# Shaping a minibinder against glyoxalase

Our target is glyoxalase, with this sequence: MSTKAPDQTEYEARVTPHERAPRSVAPGTRIGHVHLKTADIERVHAFYVGILGFDVIFQMKDALFLSAGGYHHHLGFNTWESKGGSPPPPGTTGLYHVAILYPTRADLGDALRRLAEAGWPLDGVNDHGTHEALYLRDPDGNGLELAWDRPEDQWPRDKDGHLSFAGHRLDLEGLLKEGLEAAPKSE

We start from this minibinder: MSKKEKLKKILKEEIHKILLEILLTQEAFKKVLGINFYGPPKSKDQYNMKEMEKKAPPEAKKIFKKLSKIEKKLSKAKKIVDKLEEELD

Every structure here is a model, and every verdict on binding comes from a prediction, not a measurement.

## The loop and its flanking helices

We begin in the binder's loop with Lys44→Trp, which is predicted to improve binding. The lysine only grazes the target's Arg137, and the tryptophan grazes both Arg137 and Gly141. Meanwhile, binder His16 loses its packing against target Leu176 and Lys177. Removing a positive charge near an arginine may help, though such light contacts settle little. We carry Trp44 forward in the current lead.

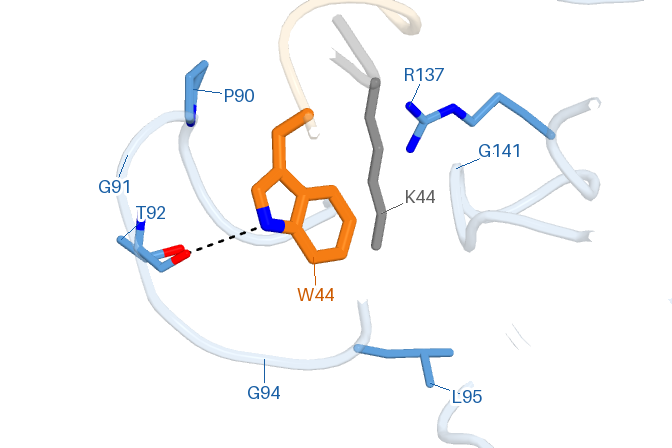
Lys44→Trp, with the old side chain in gray, the new one in orange, and target residues, including Arg137 and Gly141, in blue. Each close-up shows one of several predicted models, with close polar atoms joined by dashes; only those that persist from model to model count as bonds in the text.

Next we pair Leu7→Lys with His16→Asp in the first helix, and computed binding goes down. Position 7 has no lasting contact with the target in either form. Asp16 keeps the histidine's packing against target Leu180 and adds a salt bridge to Arg113, while binder Trp44 reaches target His97. Those gains don't explain a loss. Replacing the leucine might unsettle the binder's fold, but we can't separate the two mutations, and we keep neither.

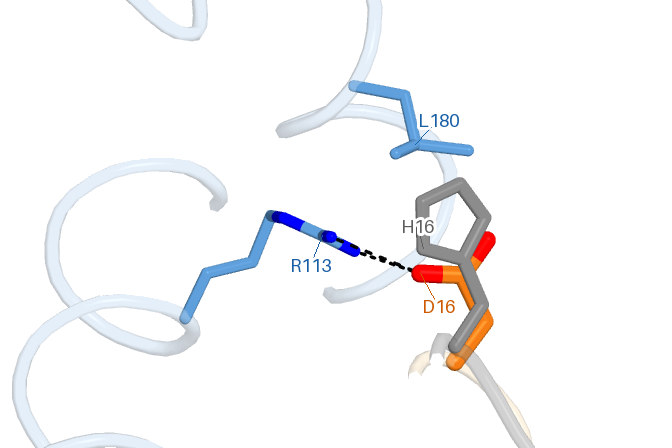
His16→Asp beside the target's Arg113 and Leu180.

In the third helix, Glu71→Ile is predicted to be very damaging. The glutamate brushes target Gly119, whereas the isoleucine finds no stable partner, and the binder shifts on the target. Target Leu176 now meets binder His16 and Leu19 instead of Leu20 and Leu23. So even a peripheral residue may influence how the first helix sits.

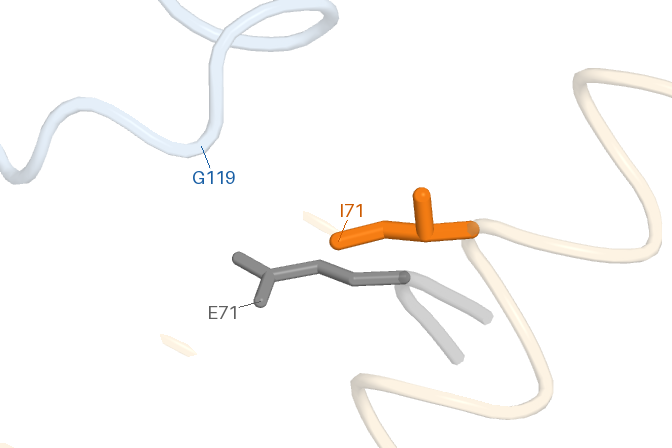
Glu71→Ile near the target's Gly119.

## Along the loop

Back in the loop, Tyr38→Asn is predicted to impair binding. The tyrosine rests against the target's Val125 and Arg169, while the smaller asparagine only skims them and their neighbours. Binder Leu20 and Leu23 also let go of target Leu176. New contacts elsewhere, including a salt bridge from binder Lys30 to target Asp123, apparently can't make up for the lost packing.

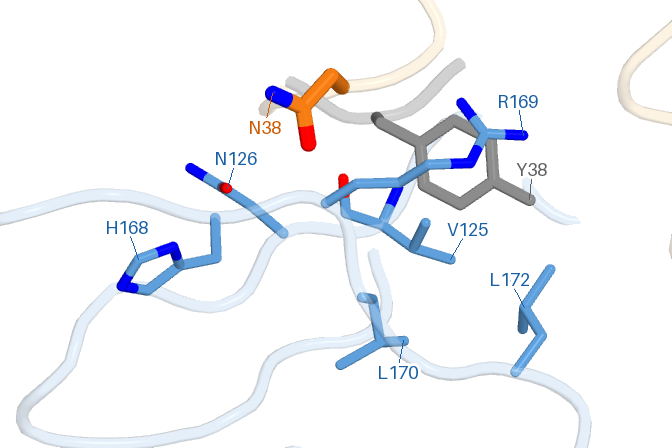
Tyr38→Asn among target residues including Val125, Asn126, His168 and Arg169.

What about Lys42→Pro? Predicted affinity decreases sharply. The lysine makes only glancing contact with target Tyr96, yet with proline the binder can't be placed reliably at all. Position 42 already follows two prolines, so a third may restrict the backbone to a shape that no longer fits.

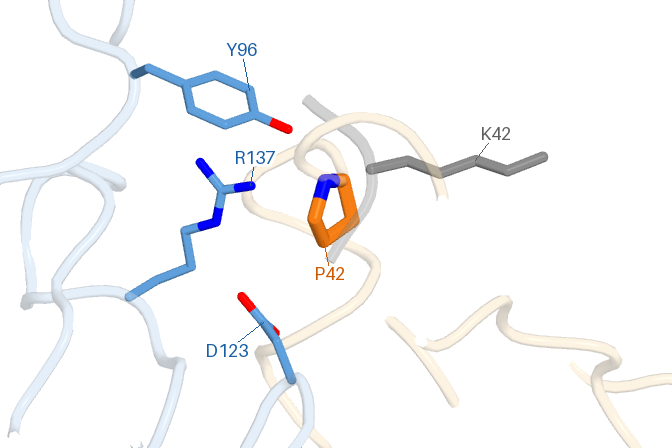
Lys42→Pro, laid onto the earlier design's pose, with target Tyr96, Asp123 and Arg137.

We now combine Lys8→Phe in the first helix with Tyr47→Leu in the loop, and the pair is predicted to diminish binding. Neither residue at position 8 engages the target consistently. Tyr47 lies against target Pro90 and Arg137, and leucine gives up both contacts. An aromatic ring suits the flat faces of proline and arginine, so its loss is a plausible cause, even with binder Trp44 gaining contacts at target Tyr96 and His97. Still, this round doesn't isolate it.

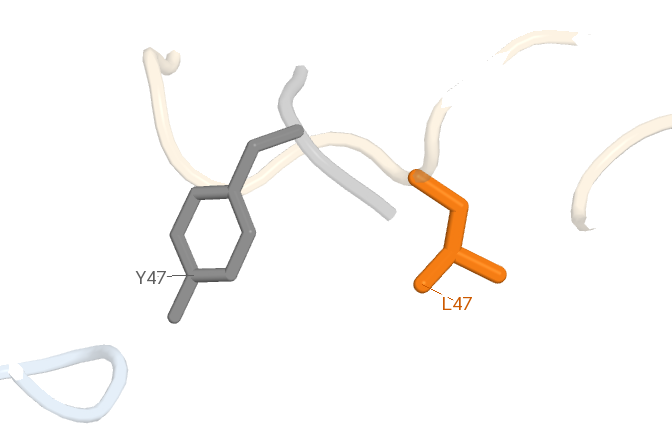
Tyr47→Leu, with the old binder laid onto the new pose and no target residue near enough to draw.

With Pro41→Leu and Tyr47→Val together, computed binding goes down steeply. In the current lead, Pro41 packs against target Tyr135, and its backbone hydrogen-bonds to target Tyr96. The variant has no trustworthy bound arrangement. We remove both a rigid proline and the ring at position 47, and either change could disturb the loop.

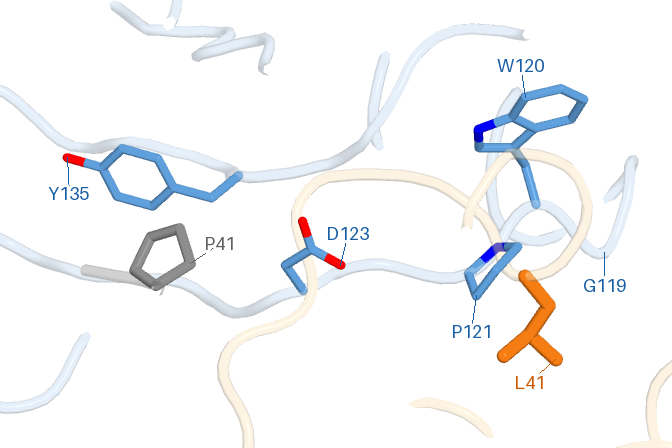
Pro41→Leu, superimposed on the earlier pose, with target residues including Asp123 and Tyr135.

Then come Leu20→Arg in the first helix and Tyr38→Phe in the loop, which are predicted to impair binding severely. Again, no convincing complex emerges. Leu20 normally sits against target Glu173 and Leu176, so arginine brings a long, charged side chain into a partly greasy patch. Phenylalanine keeps the ring at position 38 but drops its hydroxyl. We can't tell which matters more.

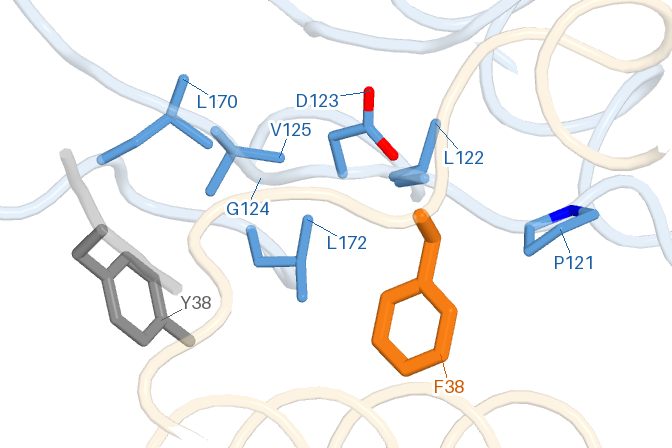
Tyr38→Phe, laid onto the earlier pose, with target residues including Val125, Leu170 and Leu172.

We stay at that loop position for Tyr38→His, and predicted affinity decreases greatly. Histidine still packs against target Val125 and Arg169, and even adds a hydrogen bond to the arginine. As with asparagine, binder Leu20 and Leu23 lose target Leu176, but the contacts don't explain why histidine fares so poorly. Notice that an extra hydrogen bond is no guarantee of a better design.

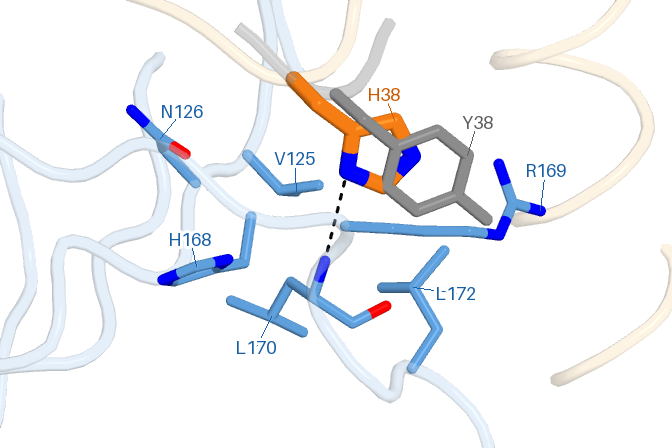
Tyr38→His with the target's Val125, Arg169 and their neighbours.

Further along the loop, Asn48→Glu is predicted to be highly damaging. The asparagine has no persistent target contact, yet with glutamate the binder's placement becomes uncertain. Perhaps the asparagine helps shape the turn into the second helix; the contacts themselves offer no answer.

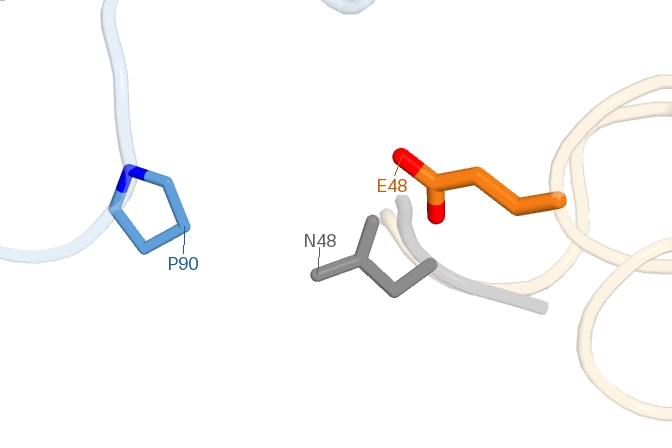
Asn48→Glu, overlaid on the earlier pose, near target Pro90.

## Around the target's Leu122 and Arg137

Our current lead still carries only Trp44 as we try Gln26→Trp in the first helix. This is predicted to diminish binding substantially. Glutamine hydrogen-bonds to the backbone of target Leu122, and tryptophan trades that bond for packing against Pro121. An exposed backbone group benefits from a polar partner at the right distance, and extra bulk seems a poor substitute.

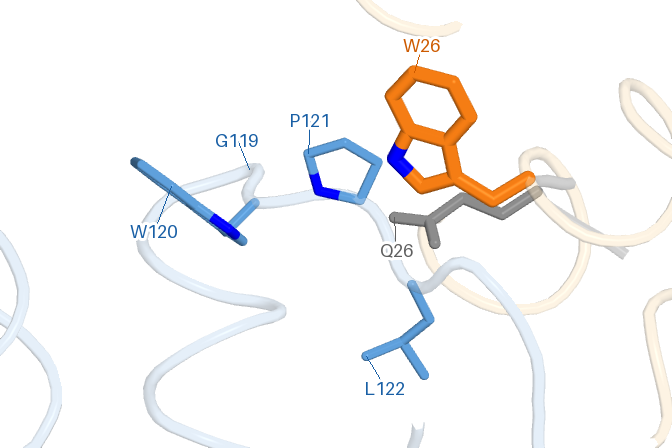
Gln26→Trp beside the target's Gly119, Trp120, Pro121 and Leu122.

In the loop, Phe37→Glu sends computed binding far down. Phenylalanine covers target Leu122, Gly124 and Val125, and its backbone pairs with that of Val125. With glutamate, we get no dependable picture of the complex. Glycine leaves room for a ring to lie close against the strand, whereas a carboxylate would probably be costly to bury there, especially beside target Asp123.

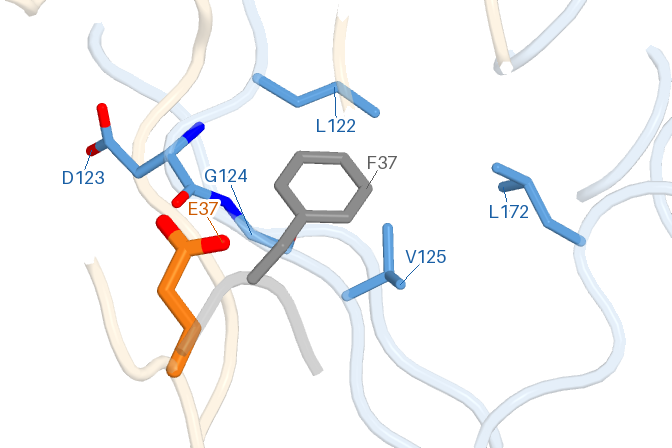
Phe37→Glu, laid onto the earlier pose, with target residues including Leu122, Gly124 and Val125.

The next round joins Leu24→Lys in the first helix with Trp44→Arg in the loop. The pair is predicted to be tolerated, leaving binding about level. Leu24 lightly touches target Leu172, while the lysine puts its charge near target Arg169. Arg44 also approaches a like charge, target Arg137, but packs against it and hydrogen-bonds to the backbone of target Leu95. Gains and penalties may cancel, and we stay with the current lead.

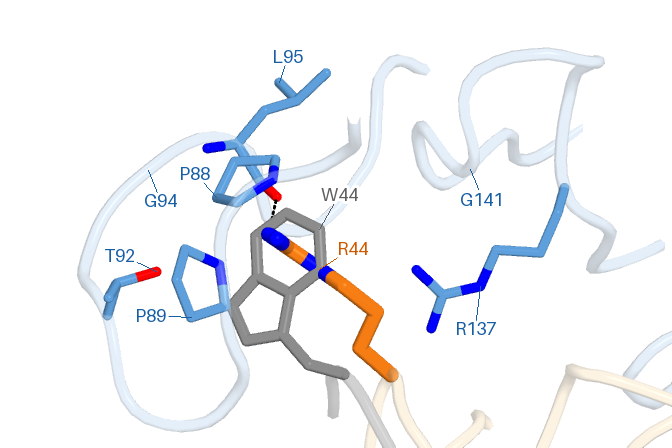
Trp44→Arg among target residues including Leu95, Arg137 and Gly141.

We return to the first helix for Gln26→Met, which is predicted to impair binding heavily. Methionine is close to glutamine in size, yet like tryptophan it leans on target Pro121 and loses the hydrogen bond to Leu122. Two quite different side chains now give the same result, which points to the missing bond more than to crowding.

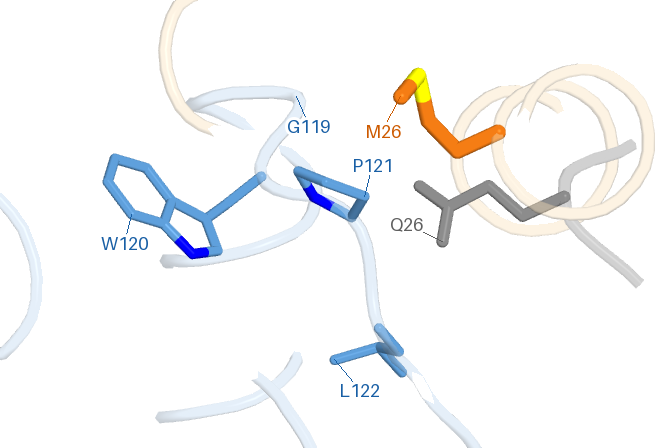
Gln26→Met with the target's stretch from Gly119 to Leu122.

Now we pair His16→Asp with Lys30→Trp, both in the first helix, and predicted affinity increases. Asp16 packs against target Leu180, just as histidine does. Trp30 keeps the lysine's hydrogen bond to the backbone of target Leu122 and its packing against Asp123, but loses the bond to Asp123. An indole offers a hydrogen-bond donor on a broad, rigid surface, which may suit this spot. Neither mutation is tested alone, so the credit goes to the pair, and both enter the current lead.

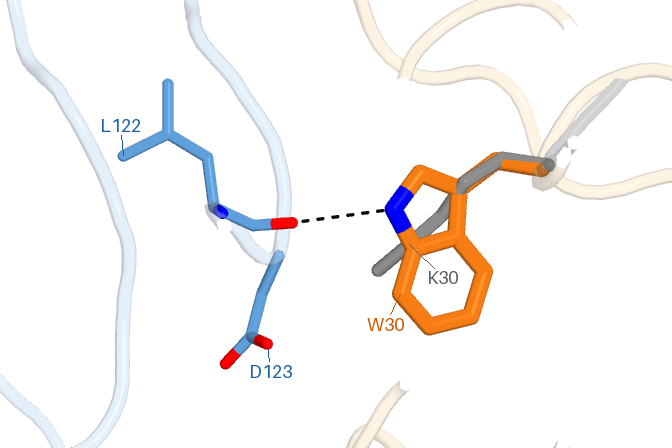
Lys30→Trp beside the target's Leu122 and Asp123.

## Where the loop meets the target's strands

On this background, Phe37→Val is predicted to be strongly damaging. Phenylalanine spans the target from Leu122 to Val125. Valine contacts only Gly124 and Tyr135, and the backbone hydrogen bond to Val125 disappears. The binder shifts, and its Tyr38 comes away from target Val125 and Arg169. Taken with the glutamate result, this suggests that the position needs a large, flat side chain as well as a hydrophobic one. We keep phenylalanine.

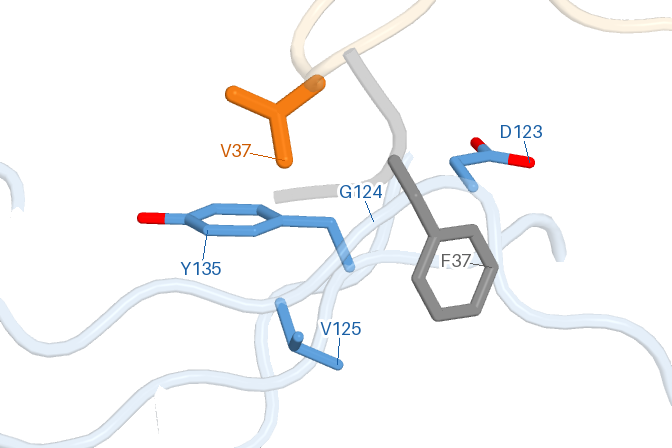
Phe37→Val, with the old binder laid onto the new pose, near target Asp123, Gly124, Val125 and Tyr135.

A few residues along, Ser43→Asn is predicted to boost binding. Serine just brushes target Arg137, and asparagine holds no regular contact at all. The gains appear among its neighbours: binder Pro40 packs against target Asn126, Trp44 hydrogen-bonds to target Asp123, and Asp45 forms a salt bridge with target Arg137. Asparagine is comfortable in turns, so it may favor a loop shape that presents these residues better. We carry it forward.

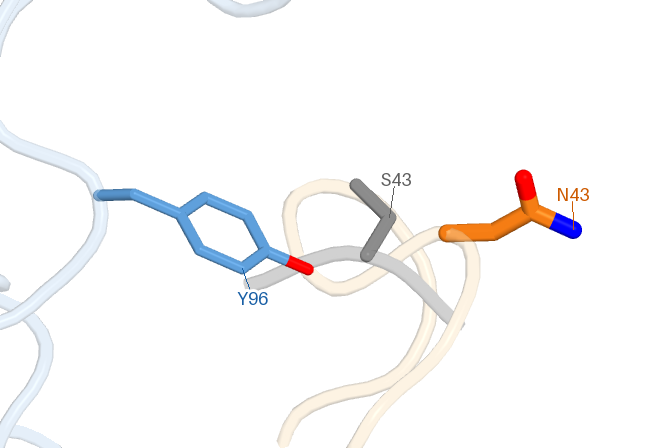
Ser43→Asn near the target's Tyr96.

## The whole interface

Our best design therefore carries His16→Asp, Lys30→Trp, Ser43→Asn and Lys44→Trp. Its predicted binding is far better than that of the starting design, and its interface is modelled with confidence.

Here is its sequence: MSKKEKLKKILKEEIDKILLEILLTQEAFWKVLGINFYGPPKNWDQYNMKEMEKKAPPEAKKIFKKLSKIEKKLSKAKKIVDKLEEELD

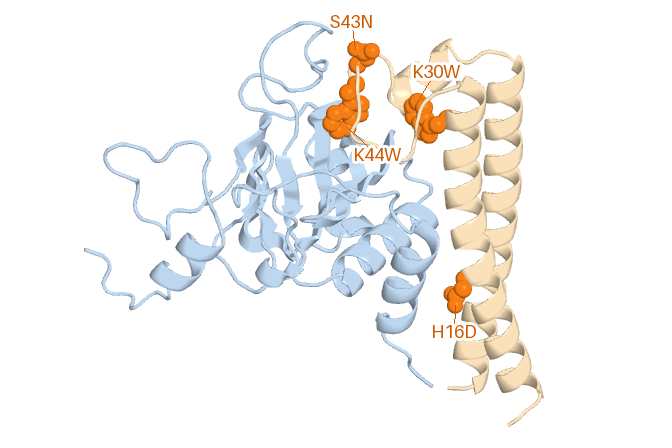
The final complex, with the target in pale blue, the binder in pale orange, and side chains that differ from the start as orange spheres.

So what does this target want from a binder? Along the first helix, the predictions favor a hydrophobic face, with Leu19, Leu20 and Leu23 covering the target's helical patch around Ala116, Leu172 and Leu176. Salt bridges flank that patch, from binder Glu27 to target Arg169 and from binder Lys78 to target Glu117, though no round tests them directly. At the backbone of target Leu122, the favored partners can hydrogen-bond: glutamine at position 26, and tryptophan at 30, which arrives together with aspartate at 16.

In the loop, the predictions favor phenylalanine at 37 and tyrosine at 38, packed around target Val125, with the backbones of binder Phe37 and Gly39 bonded to that strand. They also favor asparagine at 43 and tryptophan at 44, which ends up nestled among target Tyr96, His97, Tyr135 and Arg137, with the binder's acidic Asp45 alongside.

Finally, they argue against hydrophobic replacements at 26, smaller or charged residues at 37, asparagine or histidine at 38, and proline at 42. Pro41 and Tyr47 look worth keeping, though that evidence comes from paired mutations. And as binder Asn48 and Glu71 show us, a residue with little or no target contact can still matter greatly to predicted binding.